Fitting a nanobody to a DUF721 domain

A protein surface that mixes oily and charged side chains poses a chemical problem: a binder has to shield the oily ones from water without stranding the charges. The largely helical site considered here, on a DUF721 domain-containing protein from a Latescibacteria bacterium, is such a surface.

The target sequence: MLRPLGELIELWASSLGIERKLSEWRACSLWEEVVGEAIARNTAVMGIQGGVLVVRVRSAPWRNELFFMKPEILEKLNHRIGRKVVRDIRFVQ

The starting nanobody (VHH): QVQLVESGGALVQPGGSLRLSCAASGFTIKDAIVRWYRQAPGKEREWVAGMTLLGGRPSYEDSVKGRFTISRDDARNTVYLQMNSLKPEDTAVYYCNVLDDENYWGQGTQVTVSS

The predicted pose of the binder on its target:
Amino acid sequence: MLRPLGELIELWASSLGIERKLSEWRACSLWEEVVGEAIARNTAVMGIQGGVLVVRVRSAPWRNELFFMKPEILEKLNHRIGRKVVRDIRFVQ
Amino acid sequence: QVQLVESGGALVQPGGSLRLSCAASGFTIKDAIVRWYRQAPGKEREWVAGMTLLGGRPSYEDSVKGRFTISRDDARNTVYLQMNSLKPEDTAVYYCNVLDDENYWGQGTQVTVSS
């Protein structure tokens, strides 16, 4: 049975969509492993949108410290994922 | 009871050295962010040095870089600030700050650099 070209394109598009979502989910689930227990218990990953990881922070002092740690956190996250998925982190309260 | 207690502040000559200590009790500084601040008379409290949790890298305010060294001894639950080549503008009350689940401050220790 021959498949229409449009169906094959849809299957490939669906696969690419699933792979992207899985990579984004991995970025969210790797948070504690990357930042450690102390940071993790004072933060909550809200999700990732357009390569921007959104993280709720318990207090202003923690938000300030995490802002200075951002480059290192990004490097560690993307290294664990195996490719550059996370472009930035937005810390919100 | 939770406490941070700074010690080691003294009167010293320009060019001298001091080592400040900050002993924590009632909680552990392991896995906490540790920092030193200072406040000169009539000025706002300013950040001096800190250590992050990731890699434990120290960072310093530009005017103390190369002269001051922050360190920590988790086994003794103590933070240190080694201050070398002290200048009159380093005169201030030095405060220890530890950020864990709470934001803890010590009472401060006076450092005076004068001839």

All structures and outcomes here come from computation, and none has been measured in an experiment. Residues are numbered sequentially along each chain, not by an antibody scheme. Every substitution is in the binder, whose main binding loops are CDR1, CDR2 and CDR3. Each variant is built on and compared with the baseline, the best design so far. The first baseline is the starting nanobody, which has no reliably modelled position on the target.

What does L54→N do in CDR2? Computed binding goes down, and the baseline stays. A hydrophobic side chain gives way to a polar amide, but neither version settles into a trustworthy pose, so no contact can explain the loss.

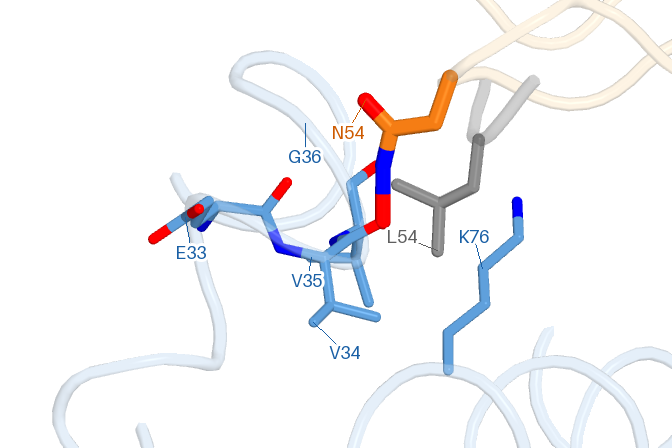
L54→N near target V34, V35 and K76, with the old binder laid onto the new pose, the old side chain in gray, the new in orange and target residues in blue. These views use one predicted model apiece and draw its polar contacts as dashes; the text goes by what most predictions agree on, which may be fewer bonds.

How does D31→L + I33→N + L54→K fare? It is predicted to weaken binding and is dropped. CDR1 loses an acid and swaps a hydrophobic side chain for an amide, while CDR2 gains a positive charge. The pose remains uncertain, and the effects cannot be separated.

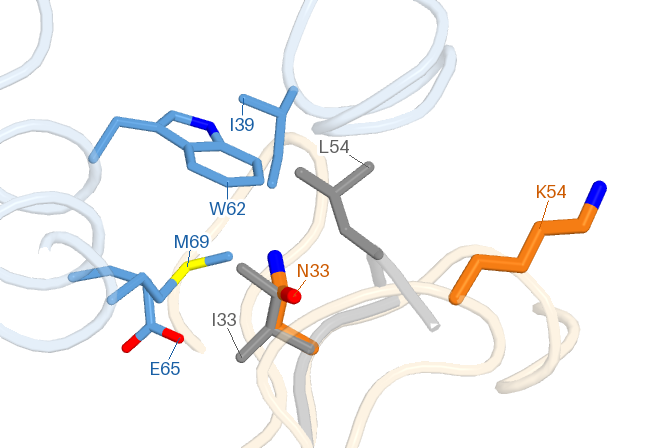
L54→K and I33→N near target I39, W62, E65 and M69, with the old binder laid onto the new pose.

Does D101→E in CDR3 make a difference? Computed binding stays about level, so the baseline stands. Glutamate keeps the negative charge and reaches one carbon farther, but there is still no dependable pose in which to judge that reach.

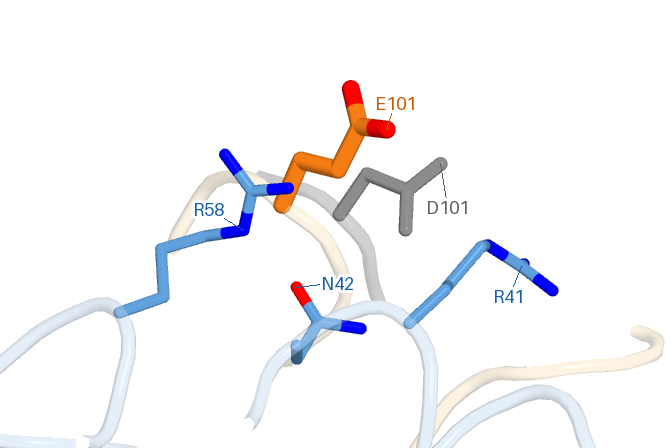
D101→E with target R41, N42 and R58.

What about I33→V in CDR1? Computed binding goes up, and this variant becomes the baseline. The nanobody now takes a definite pose, with V33 resting against the target's W62 and E65. Valine is branched and hydrophobic like isoleucine but one carbon smaller, which may let the binder sit closer to this helix.

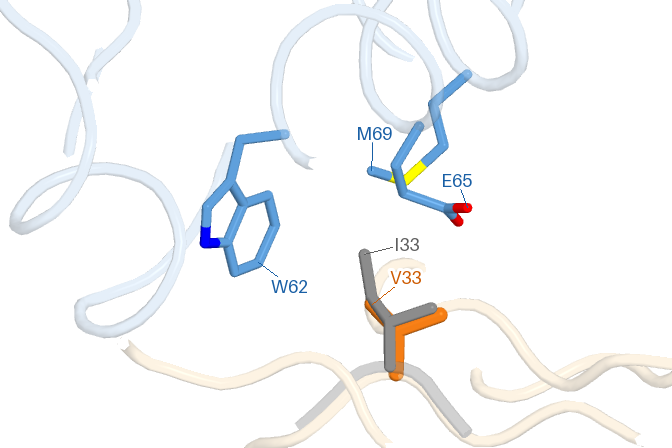
I33→V with target W62, E65 and M69.

What follows from T52→L + L54→T + D100→S? Computed binding drops sharply, and the variant is discarded. In the baseline's CDR2, T52 lies against target F68 and M69, and L54 against target V35, M69, E72 and I73. In CDR3, D100 forms a salt bridge with target R41 and a backbone hydrogen bond to target W62. The variant has no reliable pose. Putting a small polar threonine on a mostly oily patch is a plausible cause, though any of the three substitutions could contribute.

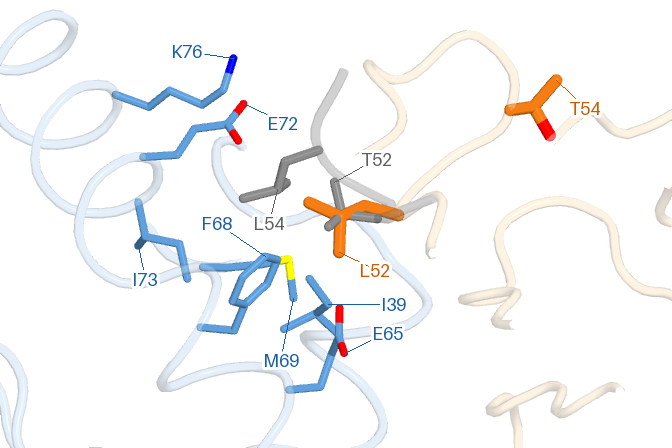
L54→T and T52→L near target F68, M69, E72 and I73, with the variant laid onto the baseline pose.

Does I29→V in CDR1 matter? Predicted binding hardly moves, and I29 stays. Neither side chain keeps steady contact with the target, so the same trimming that helped at binder position 33 has no interface to act on here.

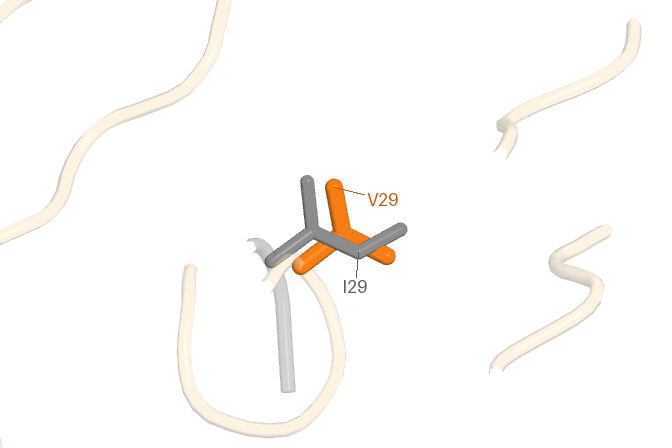
I29→V, with no target residue near enough to draw.

What happens with D100→N + D101→N in CDR3? Computed binding is about the same, and the baseline holds. Both aspartates form salt bridges with target R41, and D101 also packs against it and hydrogen-bonds to target N42. The neutral amides lose these contacts, keeping only the backbone hydrogen bonds, from 100 to target W62 and from 101 to target R58. The salt bridges seem to add little, perhaps because water competes well for these charges.

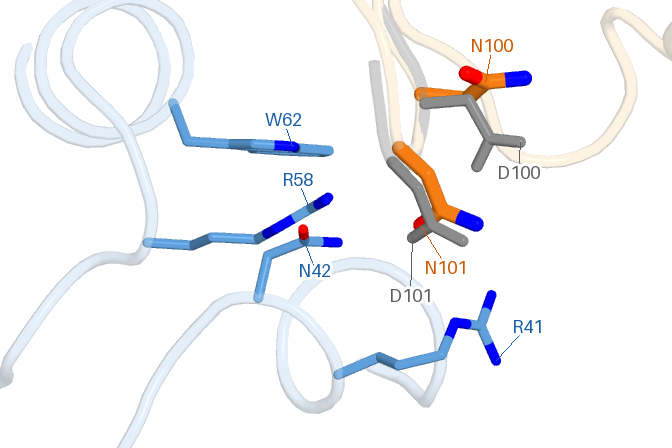
D100→N and D101→N with target R41, N42, R58 and W62.

How does L53→H + L54→W + L99→I turn out? It is predicted to weaken binding greatly and is set aside. In CDR2, L53 sits against target I39 and W62, next to L54 on its patch, while L99 in CDR3 covers target P61, W62 and E65. After the change, no convincing pose remains. The rings may be too bulky for the spaces the leucines fill, and isoleucine branches differently, but no single substitution can be blamed.

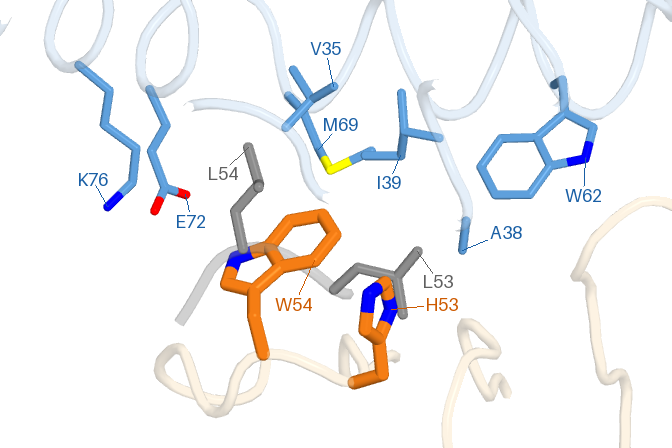
L54→W and L53→H near target V35, I39, W62 and M69, with the variant laid onto the baseline pose.

What does G55→N bring to CDR2? Computed binding is essentially unchanged, so glycine remains. G55 only grazes target E72, whereas asparagine hydrogen-bonds to it. A new hydrogen bond need not be a net gain, since both partners must give up bonds to water.

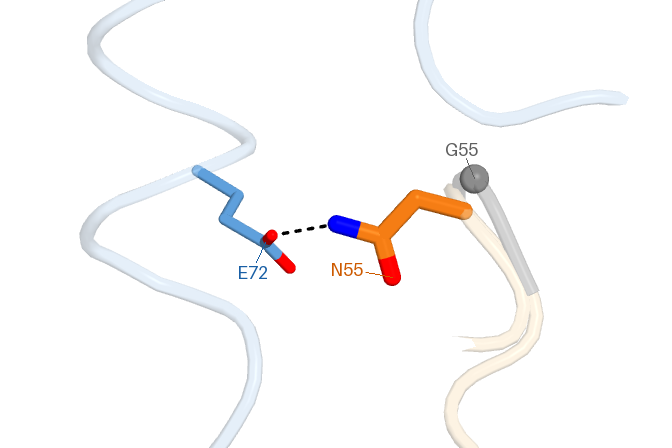
G55→N with target E72.

And P58→T, also in CDR2? Predicted binding holds steady, and the substitution is not kept. Threonine frees the backbone from proline's ring, but neither residue makes lasting contact with the target.

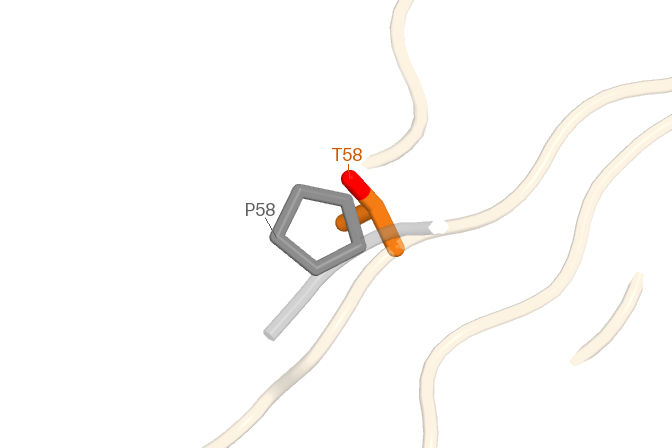
P58→T, with no target residue within drawing range.

What is the effect of L53→F alone? Computed binding falls steeply, and the baseline keeps its leucine. L53 fits against target I39 and W62, and with phenylalanine the pose is no longer reliable. Both side chains are hydrophobic, so size and shape are the likely issue: this spot seems to suit a flexible aliphatic group better than a flat ring.

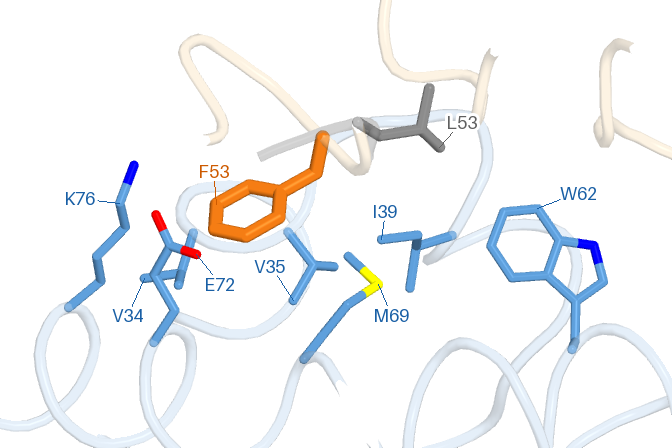
L53→F with target V35, I39, W62 and M69.

Where does V34→L + T52→S + D100→Y lead? Computed binding ends up about where it was, leaving the baseline in place. Binder position 34 in CDR1 has no steady target contact either way. Serine gives up T52's packing on target F68 and M69 and only brushes target E65 and M69. Y100 keeps the backbone hydrogen bond to target W62 but cannot form a salt bridge with target R41. The binder's D101 also loses its bonds to target R41 and N42, and its E102 loses a salt bridge with target R58. Again these polar links look dispensable.

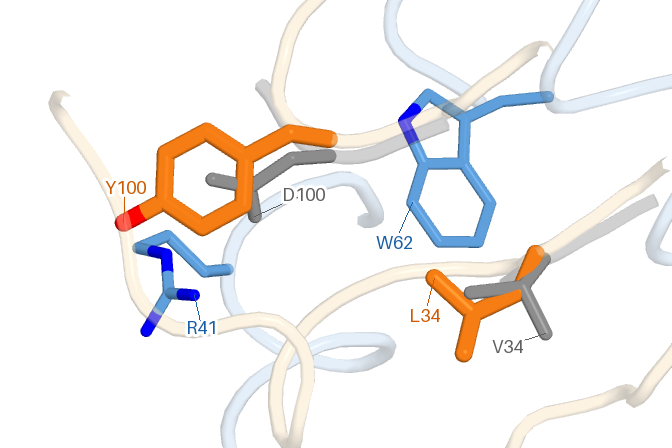
D100→Y and V34→L, shown with target R41 and W62.

What does N103→E do in CDR3? It is predicted to strengthen binding and gives a new baseline. Both asparagine and glutamate pack against target P61, so the contacts do not explain the gain. The added negative charge might favor a site that includes target R41 and R58, but E103 forms no salt bridge.

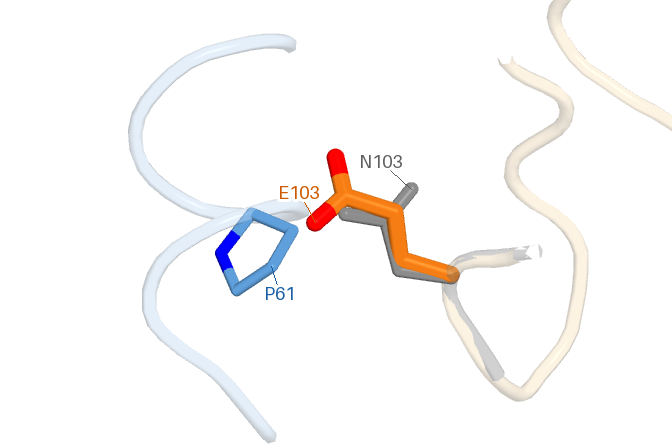
N103→E with target P61.

How does D100→N fare by itself? Computed binding shows no real change, and D100 stays. In this baseline, the aspartate's only steady contact is its backbone hydrogen bond to target W62, which asparagine preserves. The charge here appears unnecessary.

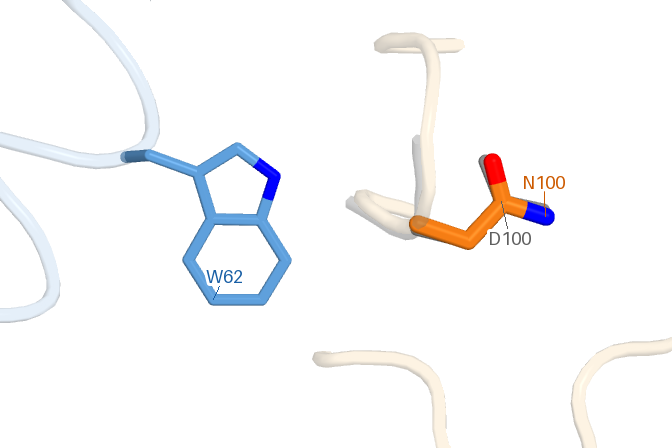
D100→N with target W62.

What comes of L54→E? Computed binding goes far down, and the variant is rejected. L54 now lies among target V35, I39, M69, E72 and I73, and glutamate leaves no dependable pose. A carboxylate would probably be costly to bury among these oily side chains, and target E72 would be expected to repel it.

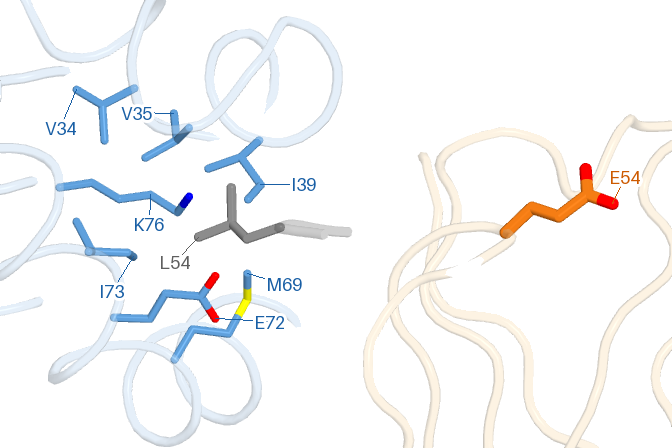
L54→E near target V35, I39, M69, E72 and I73, with the variant laid onto the baseline pose.

What about T52→N + D100→Y? Computed binding rises, and both substitutions enter the baseline. N52 only lightly touches target E65 and M69, in place of threonine's packing on F68 and M69. Y100 keeps the backbone hydrogen bond to target W62 and adds another to target N42. The binder's D31 gains a salt bridge with target R41, while D101 trades its bonds to target R41 and N42 for a backbone hydrogen bond to W62. The binder's E102 lets go of target R58. This rearrangement may underlie the gain, but neither substitution can take the credit alone, and Y100 brought no net gain in its earlier combination.

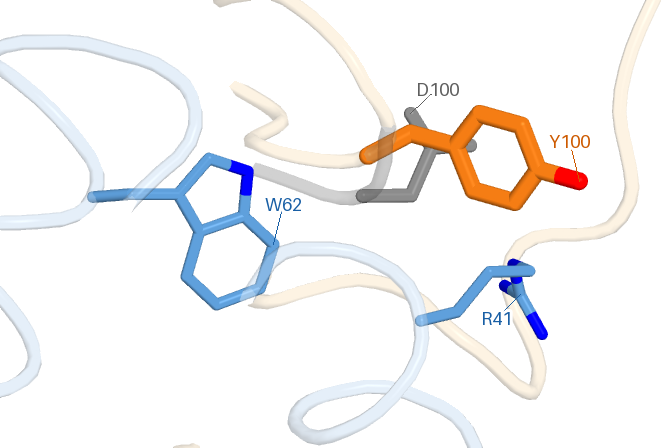
D100→Y with target R41 and W62.

How does L54→I + L99→F compare? It is predicted to weaken binding severely, so both leucines stay. I54 keeps most of the leucine's neighbors and gains a backbone hydrogen bond to target K76, but loses target I39. F99 meets the same target P61, W62 and E65 as L99. Elsewhere, binder D101 gains a hydrogen bond to target W62, but the links from binder D31 to target R41, V33 to E65 and Y100 to N42 disappear. Altered branching or extra bulk may shift the whole fit, though which matters more is unresolved.

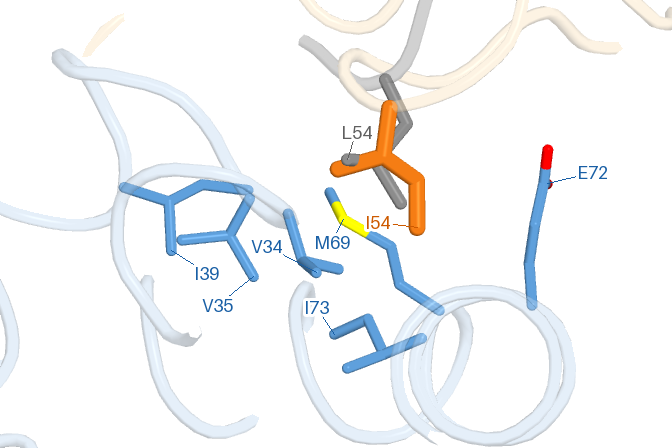
L54→I with target V35, I39, M69, E72 and I73.

What results from K30→S + R35→K + P58→T? Computed binding goes up, and the variant becomes the baseline. Binder positions 30 in CDR1 and 58 in CDR2 have no steady target contact before or after, and K35 in CDR1 keeps the arginine's salt bridge with target E65. The binder's L53 now also reaches target A38, while its L99 loses target E65 and its Y100 loses the backbone bond to target W62. P58→T alone was neutral on an earlier baseline, and the contacts do not single out a cause.

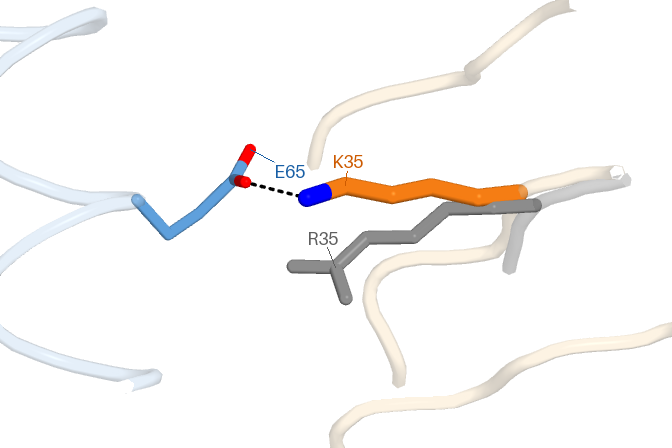
R35→K with target E65.

This last baseline is the best design overall, carrying K30→S + I33→V + R35→K + T52→N + P58→T + D100→Y + N103→E. It is predicted to bind far better than the start, with moderate confidence in the modelled interface.

Its sequence: QVQLVESGGALVQPGGSLRLSCAASGFTISDAVVKWYRQAPGKEREWVAGMNLLGGRTSYEDSVKGRFTISRDDARNTVYLQMNSLKPEDTAVYYCNVLYDEEYWGQGTQVTVSS

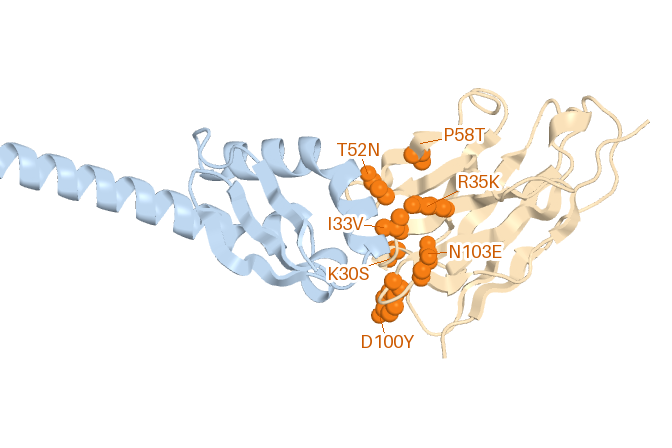
The final complex, with the target in pale blue, the binder in pale orange and side chains that differ from the start as orange spheres.

For this target, the predictions favor a hydrophobic core of modest-sized aliphatic side chains. The binder's L53 covers target A38, I39 and W62, and its L54 covers target V35, I39, M69, E72 and I73. Binder V33 sits on target W62 and E65, and binder L99 on target P61 and W62. Valine is preferred to isoleucine at 33. Every variant that replaces one of these leucines has lower computed binding, although L99 is only changed alongside other residues. The clearest things to avoid are an aromatic ring at 53 and a polar or acidic side chain at 54.

Around that core, the favored design pairs binder D31 with target R41, K35 with E65 and R57 with E72, though these pairings are not tested in isolation. Glutamate is favored at binder position 103, against target P61, and N52 with Y100 is favored as a pair. Binder positions 100 and 101 make backbone hydrogen bonds to target N42 and W62 and do not seem to need a charge. The predictions favor preserving the shape of the core over adding polar contacts around it.